The binder covers a stretch of target surface made of an N-terminal loop rich in aromatic residues and prolines, an exposed β-strand edge, and the start of a nearby helix. The target is a Uma2 family endonuclease from Stackebrandtia albiflava, possibly a single domain of it, and the binder is a 74-residue miniprotein. All complexes here are modeled and all binding outcomes are predicted from them, with nothing measured.

Target sequence: MAAEPDFTFPAVWTEDDLATLPEDGHRYEIVDGSLIMTPPASYHHQSISFNLSLLLHDAAFKGWKVRTELGVRVPGANLVPDIVVLRPDGARPGLWQAAGSVALVVEIASKSTKVFDDEVKKRLYAAAGIPSYWQITQDGDLLAHSGPKPDGYGDTVVAAPGRVFDAAEPFPIRFDPADLAD

Starting binder: RNLNGDTVVSRQIGDTMRLIVYPADDDDDEPEIFDVPIENLRPLDEDPDTGVVTVEFESDDGEILIVRLLRLLN

Co-folded model of the target and the binder:
């Protein structure tokens, strides 16, 4: 006689279902009630995240916060960008932050997250009104999206490694994407 | 085949677990979709403190797959 599983999975995942997330190195996100489980980041991914966080921290105005792997509530989703920049006084206790407090989100690509970063998350961040969304591609390009609309971002600037990226938003910042990799 | 290195989207729809798998080590960008009856998910391991469950299932093509799922803690 085969054993029947007797554990329960949600038909619709909600933020409350994630109140105690495992500390297993995976990232847990919710999109339209579905759970997304992403494996631990590579050394390369973590190096880019750390180095970009340092650049953002050094450029940030007083009171602005740069955080890694902080949760962001957007309509229809609970997302955990690689980097989040919060405006002064925007931070709230706990993991999940309101999209209205967020000036920038950064997603750093891996092969397994590319489709979500390019299509799903870009649309969700834009619909939430997040002013700036940056993607770091597997080739090291920086794609800086801005001009959020309900159906996506209206503008994209691309900076390849070896070219200086120069932006006024979220605050003045200037760097070569080649400097993000170790 | 072990799916722990991949990005996995999961949602129970009625009596079926839908899994959408984005492989980490395949140049093909198309995800794989599995619709697995819940009764066919065979538990291999469960962490009662976290709700992480490792399950095994057989695909329609006869491939044996292993995946981590997260269940509700009561």
């Amino acid at each position: 006689m085969a054993a029947e599983p007797d554990f329960t999975f949600p038909a619709v995942w909600t933020e409350d279902d994630l109140a105690t997330l495992p500390e297993d190195g995976h990232r847990y996100e919710i999109v339209d009630g579905s759970l997304i489980m992403t494996p631990p980041a590579s050394y390369h991914h973590q190096s880019i995240s750390f180095n970009l966080s340092l650049l953002l921290h050094d450029a940030a105005f007083k009171g602005w916060k740069v955080r890694t792997e902080l949760g962001v509530r957007v309509p229809g989703a609970n997302l955990v960008p690689d980097i989040v920049v919060l405006r002064p006084d925007g931070a709230r206790p706990g993991l999940w932050q309101a999209a209205g407090s967020v000036a920038l989100v950064v997603e750093i690509a891996s092969k397994s997250t590319k489709v979500f970063d390019d299509e799903v998350k870009k649309r969700l961040y834009a619909a939430a009104g997040i002013p700036s969304y940056w993607q770091i591609t597997q080739d090291g390009d920086l794609l800086a999206h801005s001009g959020p609309k309900p159906d996506g971002y209206g503008d994209t600037v691309v900076a390849a490694p070896g070219r200086v990226f120069d932006a006024a938003e979220p605050f003045p910042i200037r760097f070569d994407p080649a400097d993000l990799a170790d | 085949r072990n799916l722990n290195g991949d990005t996995v989207v999961s949602r129970q729809i009625g009596d079926t677990m839908r899994l959408i798998v984005y492989p980490a080590d395949d140049d093909d960008d198309e995800p794989e979709i599995f619709d697995v009856p819940i009764e066919n998910l065979r538990p291999l391991d469960e962490d009662p403190d976290t709700g992480v469950v490792t399950v095994e299932f057989e695909s329609d093509d006869g491939e044996i797959l292993i995946v981590r799922l997260l269940r509700l803690l009561n």

The binder's first strand pairs with the target's edge, its Val8 and Ser10 making backbone hydrogen bonds to target Met37 and Leu35. Its sixth strand and tail lie across target Phe9, Trp13 and Tyr28. Each mutant is compared with the template, the best design so far, which at first is this starting binder.

The T7S/S10D/R42N mutant ranks far lower, and the model cannot place it reliably. In the template, binder Thr7 hydrogen-bonds to target Ser112, Ser10 pairs with Leu35, and Arg42 is peripheral. Aspartate is a poor strand former and would bring charge against a nonpolar surface, so S10D is a plausible culprit, though the edits cannot be separated.

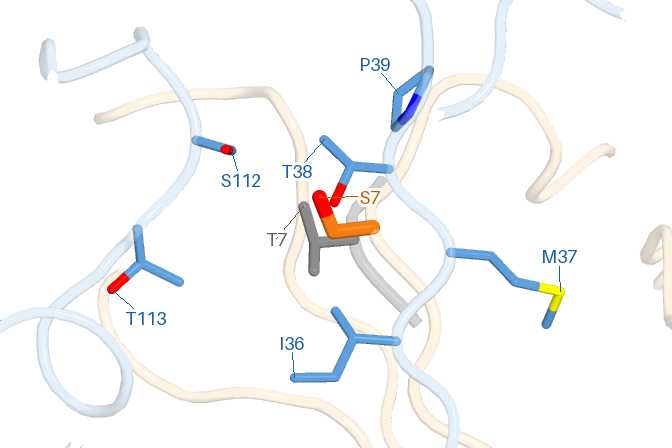
T7S near target Ile36, Ser112 and Thr113, with the old side chain gray, the new one orange and target residues blue. Each close-up shows one of several predicted models, with close polar atoms joined by dashes; a bond that most other predictions lack is treated as absent in the text.

N4A/V9L is predicted to diminish binding. Binder loop position 4 only grazes the target with either side chain. In the first strand, Val9 rests against target Ile36 and Phe116, whereas leucine keeps only Ile36. A β-branched residue may suit this strand position better despite being smaller.

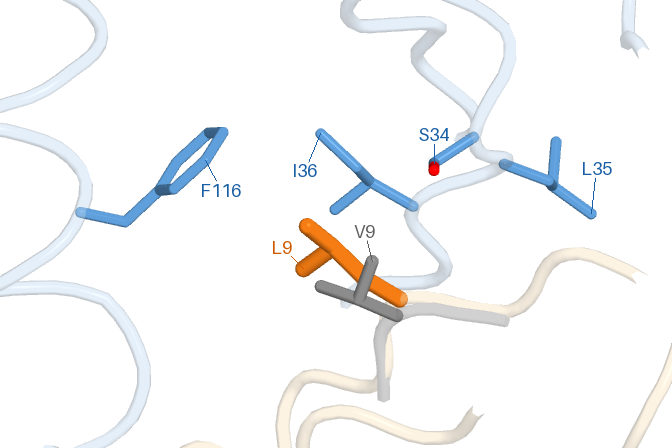
V9L with target Ile36 and Phe116.

With E39L/V52Y/L69V, predicted binding is greatly reduced, and no dependable complex emerges. The binder gives up Glu39, which lies unfavorably near target Glu4, but also alters two nonpolar contacts, Val52 against target Pro22 and Leu69 against Phe9. Tyrosine may crowd the first site, or valine fall short of the second.

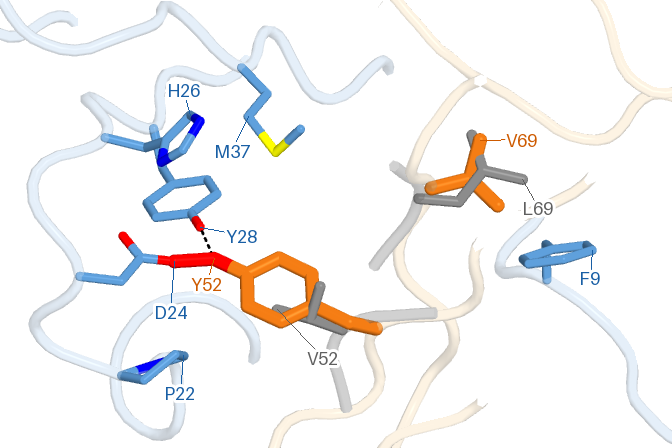
V52Y and L69V with target Phe9, Pro22, Asp24 and Tyr28.

V8D/R68A is strongly disfavored by the calculation, again without a trustworthy placement. Binder Arg68, in the sixth strand, forms a salt bridge with target Asp24 and a hydrogen bond with His26, and alanine can make neither. Aspartate at binder position 8 may also unsettle the pairing with target Met37. Either change could be enough.

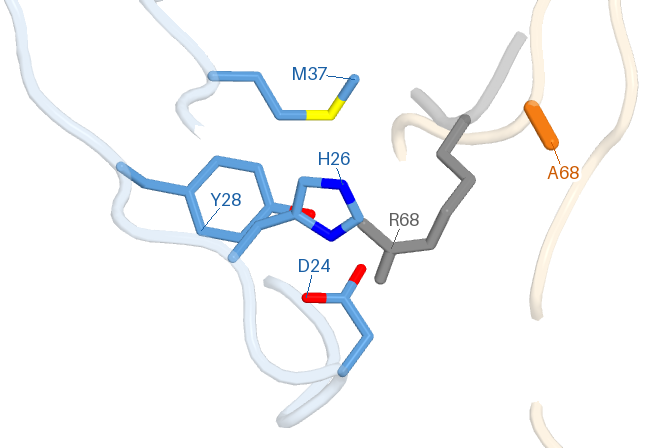
R68A with target Asp24, His26 and Met37.

R11K/I38R/V52F is a poorer predicted binder. Binder Arg11 hydrogen-bonds to the backbone of target Ala11 and Asp32; lysine, lacking the broad guanidinium group, keeps only the contact with Ser34. The binder's new Arg38 trades a contact with target Pro5 for a salt bridge to Glu4, and its Phe52 extends to target Asp24 and Tyr28. These gains apparently fail to offset the losses.

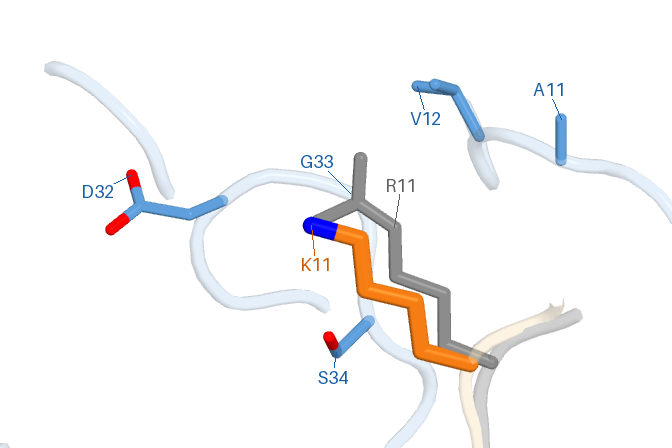
R11K with target Ala11, Asp32 and Ser34.

The D6E/E39D/L70R mutant ranks lower. Binder positions 6 and 39 are in loops and make little contact after the change. Leu70, in the sixth strand, sits among target Trp13, Pro22, Tyr28 and Leu35. Arginine there gains a salt bridge with Asp24 and hydrogen bonds to Tyr28 and the Pro22 backbone, but leaves Trp13 and Leu35. Polar bonds may repay poorly the cost of putting charge in this hydrophobic site.

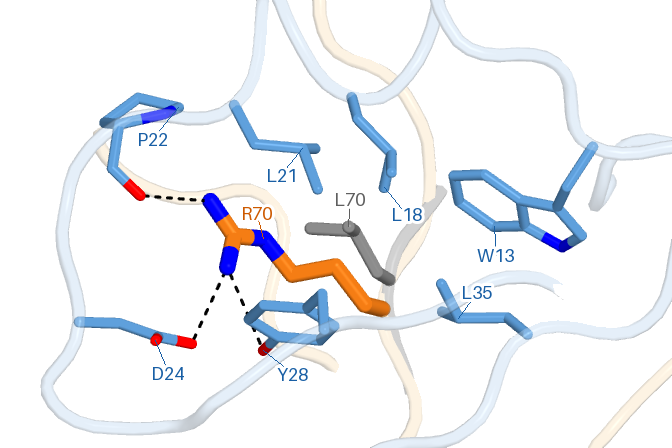
L70R with target Trp13, Pro22, Asp24, Tyr28 and Leu35.

Predicted binding is reduced for S10G/A24K/D26A. Binder Gly10 retains the backbone bond to target Leu35, while the binder's loop positions 24 and 26 have little or no contact before or after. The contacts do not explain the decline, although glycine's flexibility could make the paired strand costlier to order.

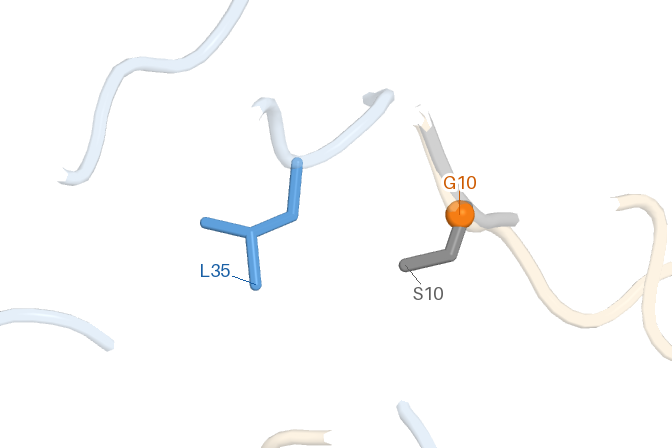
S10G with target Leu35.

Q12K/L70V is predicted to boost binding greatly. At the end of the binder's first strand, Lys12 keeps glutamine's contact with target Phe9 and adds Pro10, as suits its long aliphatic stem. Binder Val70 holds target Trp13 and Tyr28 and exchanges Pro22 and Leu35 for Leu21. The tail also gains contacts, including binder Leu72 with target Trp13, so the smaller valine may let it settle closer. Both edits enter the template, with the credit undivided.

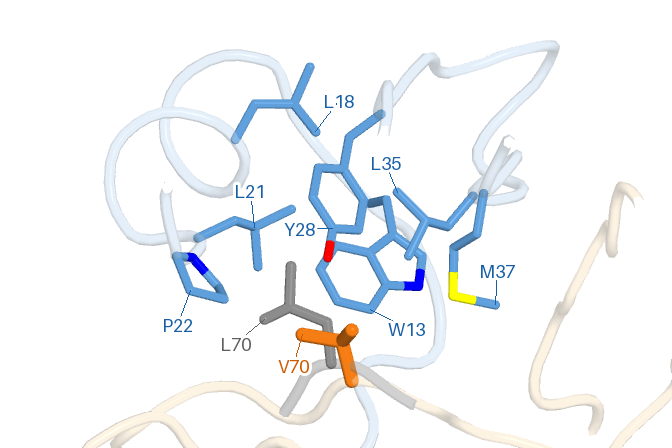
L70V with target Trp13, Leu21, Pro22, Tyr28 and Leu35.

The calculation favors T7L/L72P. Binder Leu7 gives up threonine's hydrogen bonds to target Ser112 but lies against Ile36, Ser112, Thr113 and Phe116, suggesting that nonpolar coverage is worth more here. In the tail, Pro72 loses a backbone bond to target Thr8 yet stays against Pro10, Trp13 and Asp17. Its ring may stiffen the tail, where binder Leu73 now hydrogen-bonds to target Thr20. Both edits are carried forward.

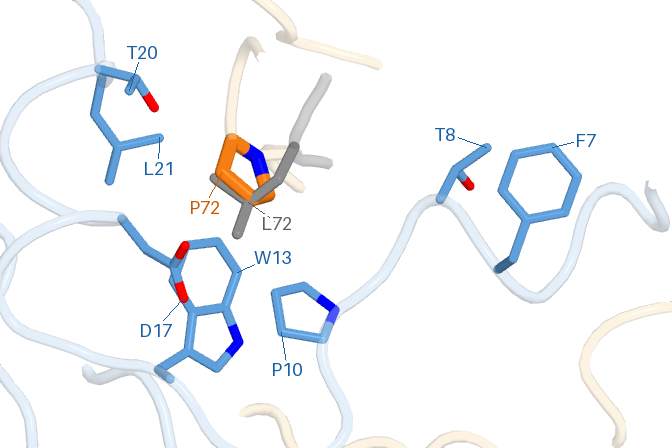
L72P with target Thr8, Pro10, Trp13, Asp17 and Thr20.

G5D/S10M/R42I is a better predicted binder and becomes the template. Binder position 5 still only skims the target, and position 42 has no lasting contact. Met10 preserves the strand pairing and extends its flexible, nonpolar side chain among target Phe9, Trp13, Leu35 and Met37. Filling this pocket is the likeliest source of the gain, consistent with the poorer showing of the aspartate and glycine mutants, although no mutant isolates it.

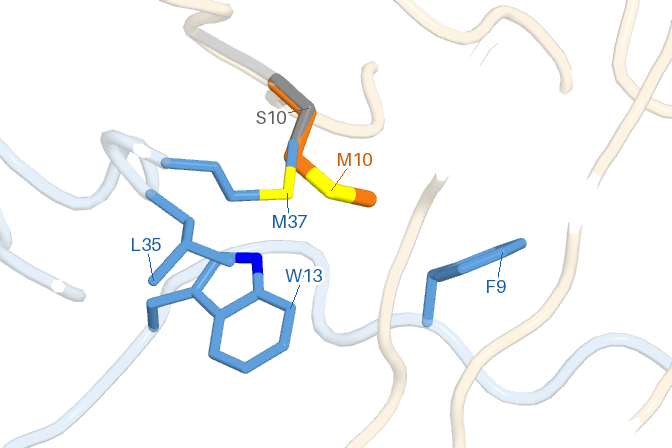
S10M with target Phe9, Trp13, Leu35 and Met37.

D6H/V70L is disfavored by the calculation. Binder position 6 remains at the fringe. The restored Leu70 touches target Trp13, Pro22, Tyr28 and Leu35, where valine in the current template touches Leu21 and Tyr28. However, the hydrogen bonds from binder Leu73 to target Thr20 and from binder Asn74 to target Asp17 disappear. This supports the inference that a small residue at 70 helps seat the tail, though D6H may contribute.

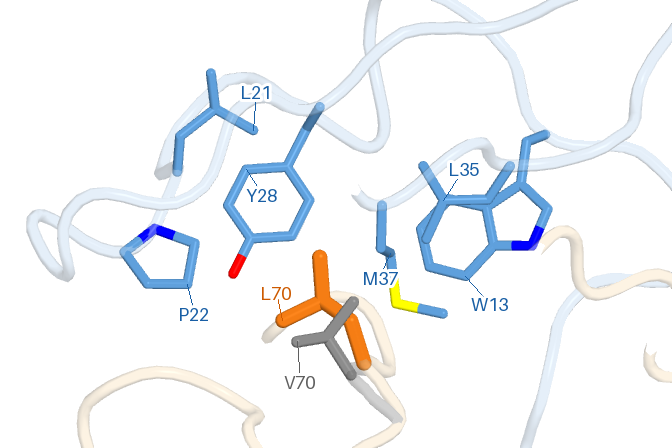
V70L with target Trp13, Leu21, Pro22, Tyr28 and Leu35.

I38L/E39T/V52T ranks below the template. None of these binder positions has more than a glancing contact, and Thr52 stays near target Pro22. Elsewhere, binder Met10 loses target Trp13 and Leu35, and binder Arg68 loses target His26. The effect may be indirect, through a shift in the binder's fold or seating.

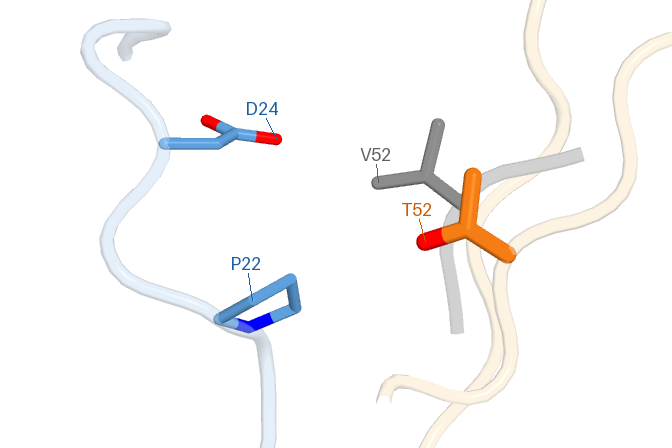
V52T with target Pro22 and Asp24.

For V9P/K12Y/Y22N, predicted binding is sharply reduced, and the model finds no convincing arrangement. Proline at binder position 9, beside target Ile36, removes a backbone NH and probably distorts the pairing strand. Tyrosine replaces binder Lys12, which in this template hydrogen-bonds to the backbone of target Phe9. Asparagine is unlikely to cover target Val115 and Phe116 as the ring of binder Tyr22 does.

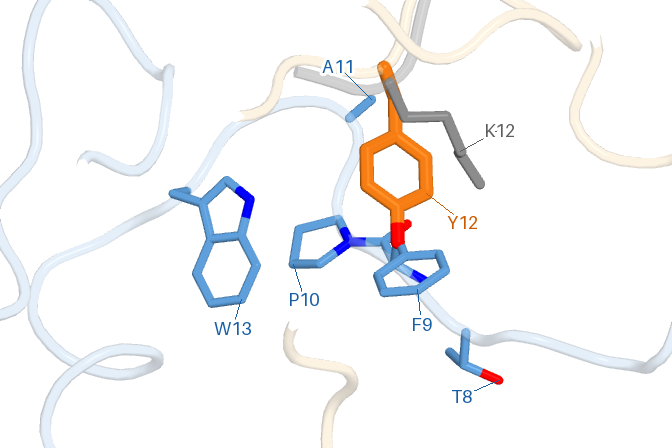
K12Y, laid onto the earlier design's pose, with target Phe9, Pro10 and Ala11.

K12W/M17L/L41V is a much poorer predicted binder. Binder Trp12 hydrogen-bonds to the backbone of target Pro10 and touches Ala11, but abandons lysine's contacts with Phe9. Binder Leu17 still meets target Phe9, and position 41 remains marginal. With binder Met10 also losing target Trp13, a bulky ring at 12 seems to fit this loop badly, which would agree with the tyrosine mutant.

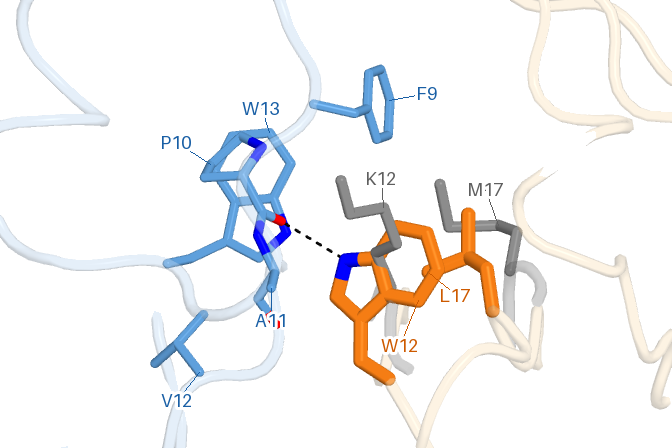
K12W and M17L with target Phe9, Pro10, Ala11 and Trp13.

V53M/R68F is predicted to diminish binding. In the binder's fifth strand, Met53 keeps target Phe7 and adds Phe9. Binder Phe68, however, only brushes target Met37, forfeiting arginine's salt bridge to Asp24, hydrogen bond to Tyr28 and contact with His26. Together with the alanine mutant, this suggests that the site needs arginine's charge and hydrogen bonding more than bulk.

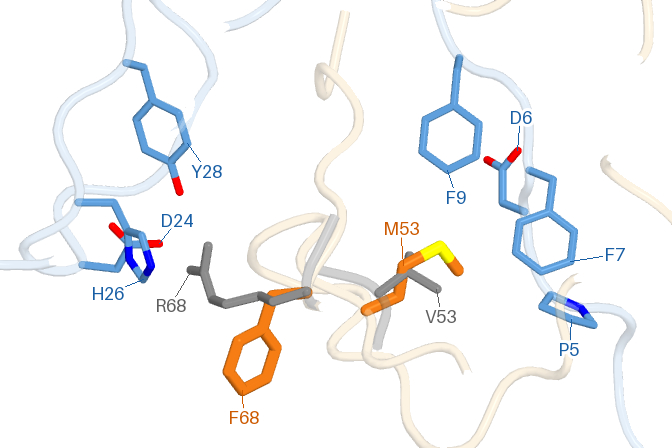
R68F and V53M with target Phe7, Phe9, Asp24, His26 and Tyr28.

D26V/E46A leaves predicted binding essentially unchanged, and the template stays. Binder Val26, in a loop, comes just within reach of target Lys111 and Gln138, while Ala46, in the fourth strand, loses glutamate's faint contact with target Pro5 and Phe7. Both positions appear to lie outside the working interface.

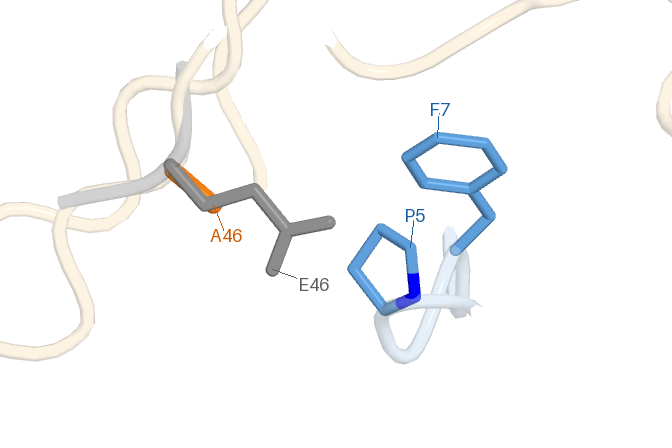
E46A with target Pro5 and Phe7.

The best design overall is therefore G5D/T7L/S10M/Q12K/R42I/L70V/L72P. It ranks far higher than the starting binder, and its interface is modeled with confidence.

Final binder: RNLNDDLVVMRKIGDTMRLIVYPADDDDDEPEIFDVPIENLIPLDEDPDTGVVTVEFESDDGEILIVRLVRPLN

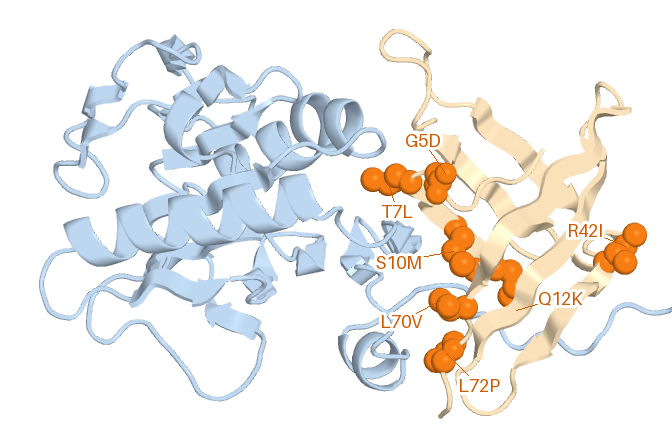
The whole final complex, with the target pale blue, the binder pale orange and side chains that differ from the start as orange spheres.

For this target, the predictions favor an intact binder strand paired with Leu35 and Met37 and furnished with nonpolar side chains: leucine at 7 toward target Ile36 and Phe116, valines at 8 and 9, and methionine at 10 in the pocket beside target Phe9 and Trp13. Long, basic residues complete that strand, with binder Arg11 bonding to the backbone of target Ala11 and Asp32, and binder Lys12 lying along the target's Phe9 loop. Binder Tyr22 covers target Val115 and Phe116.

On the other flank, the predictions favor arginine at binder position 68 facing target Asp24, leucine at 69 against Phe9, a compact valine at 70 against Leu21 and Tyr28, and proline at 72 against Pro10 and Trp13. They disfavor mutants with aspartate, glycine or proline in the pairing strand, aromatic rings at 12, a larger or charged residue at 70, or replacements for Arg11, Val52 or Arg68. Since every mutant combines edits, these preferences are inferences, firmest where several mutants agree.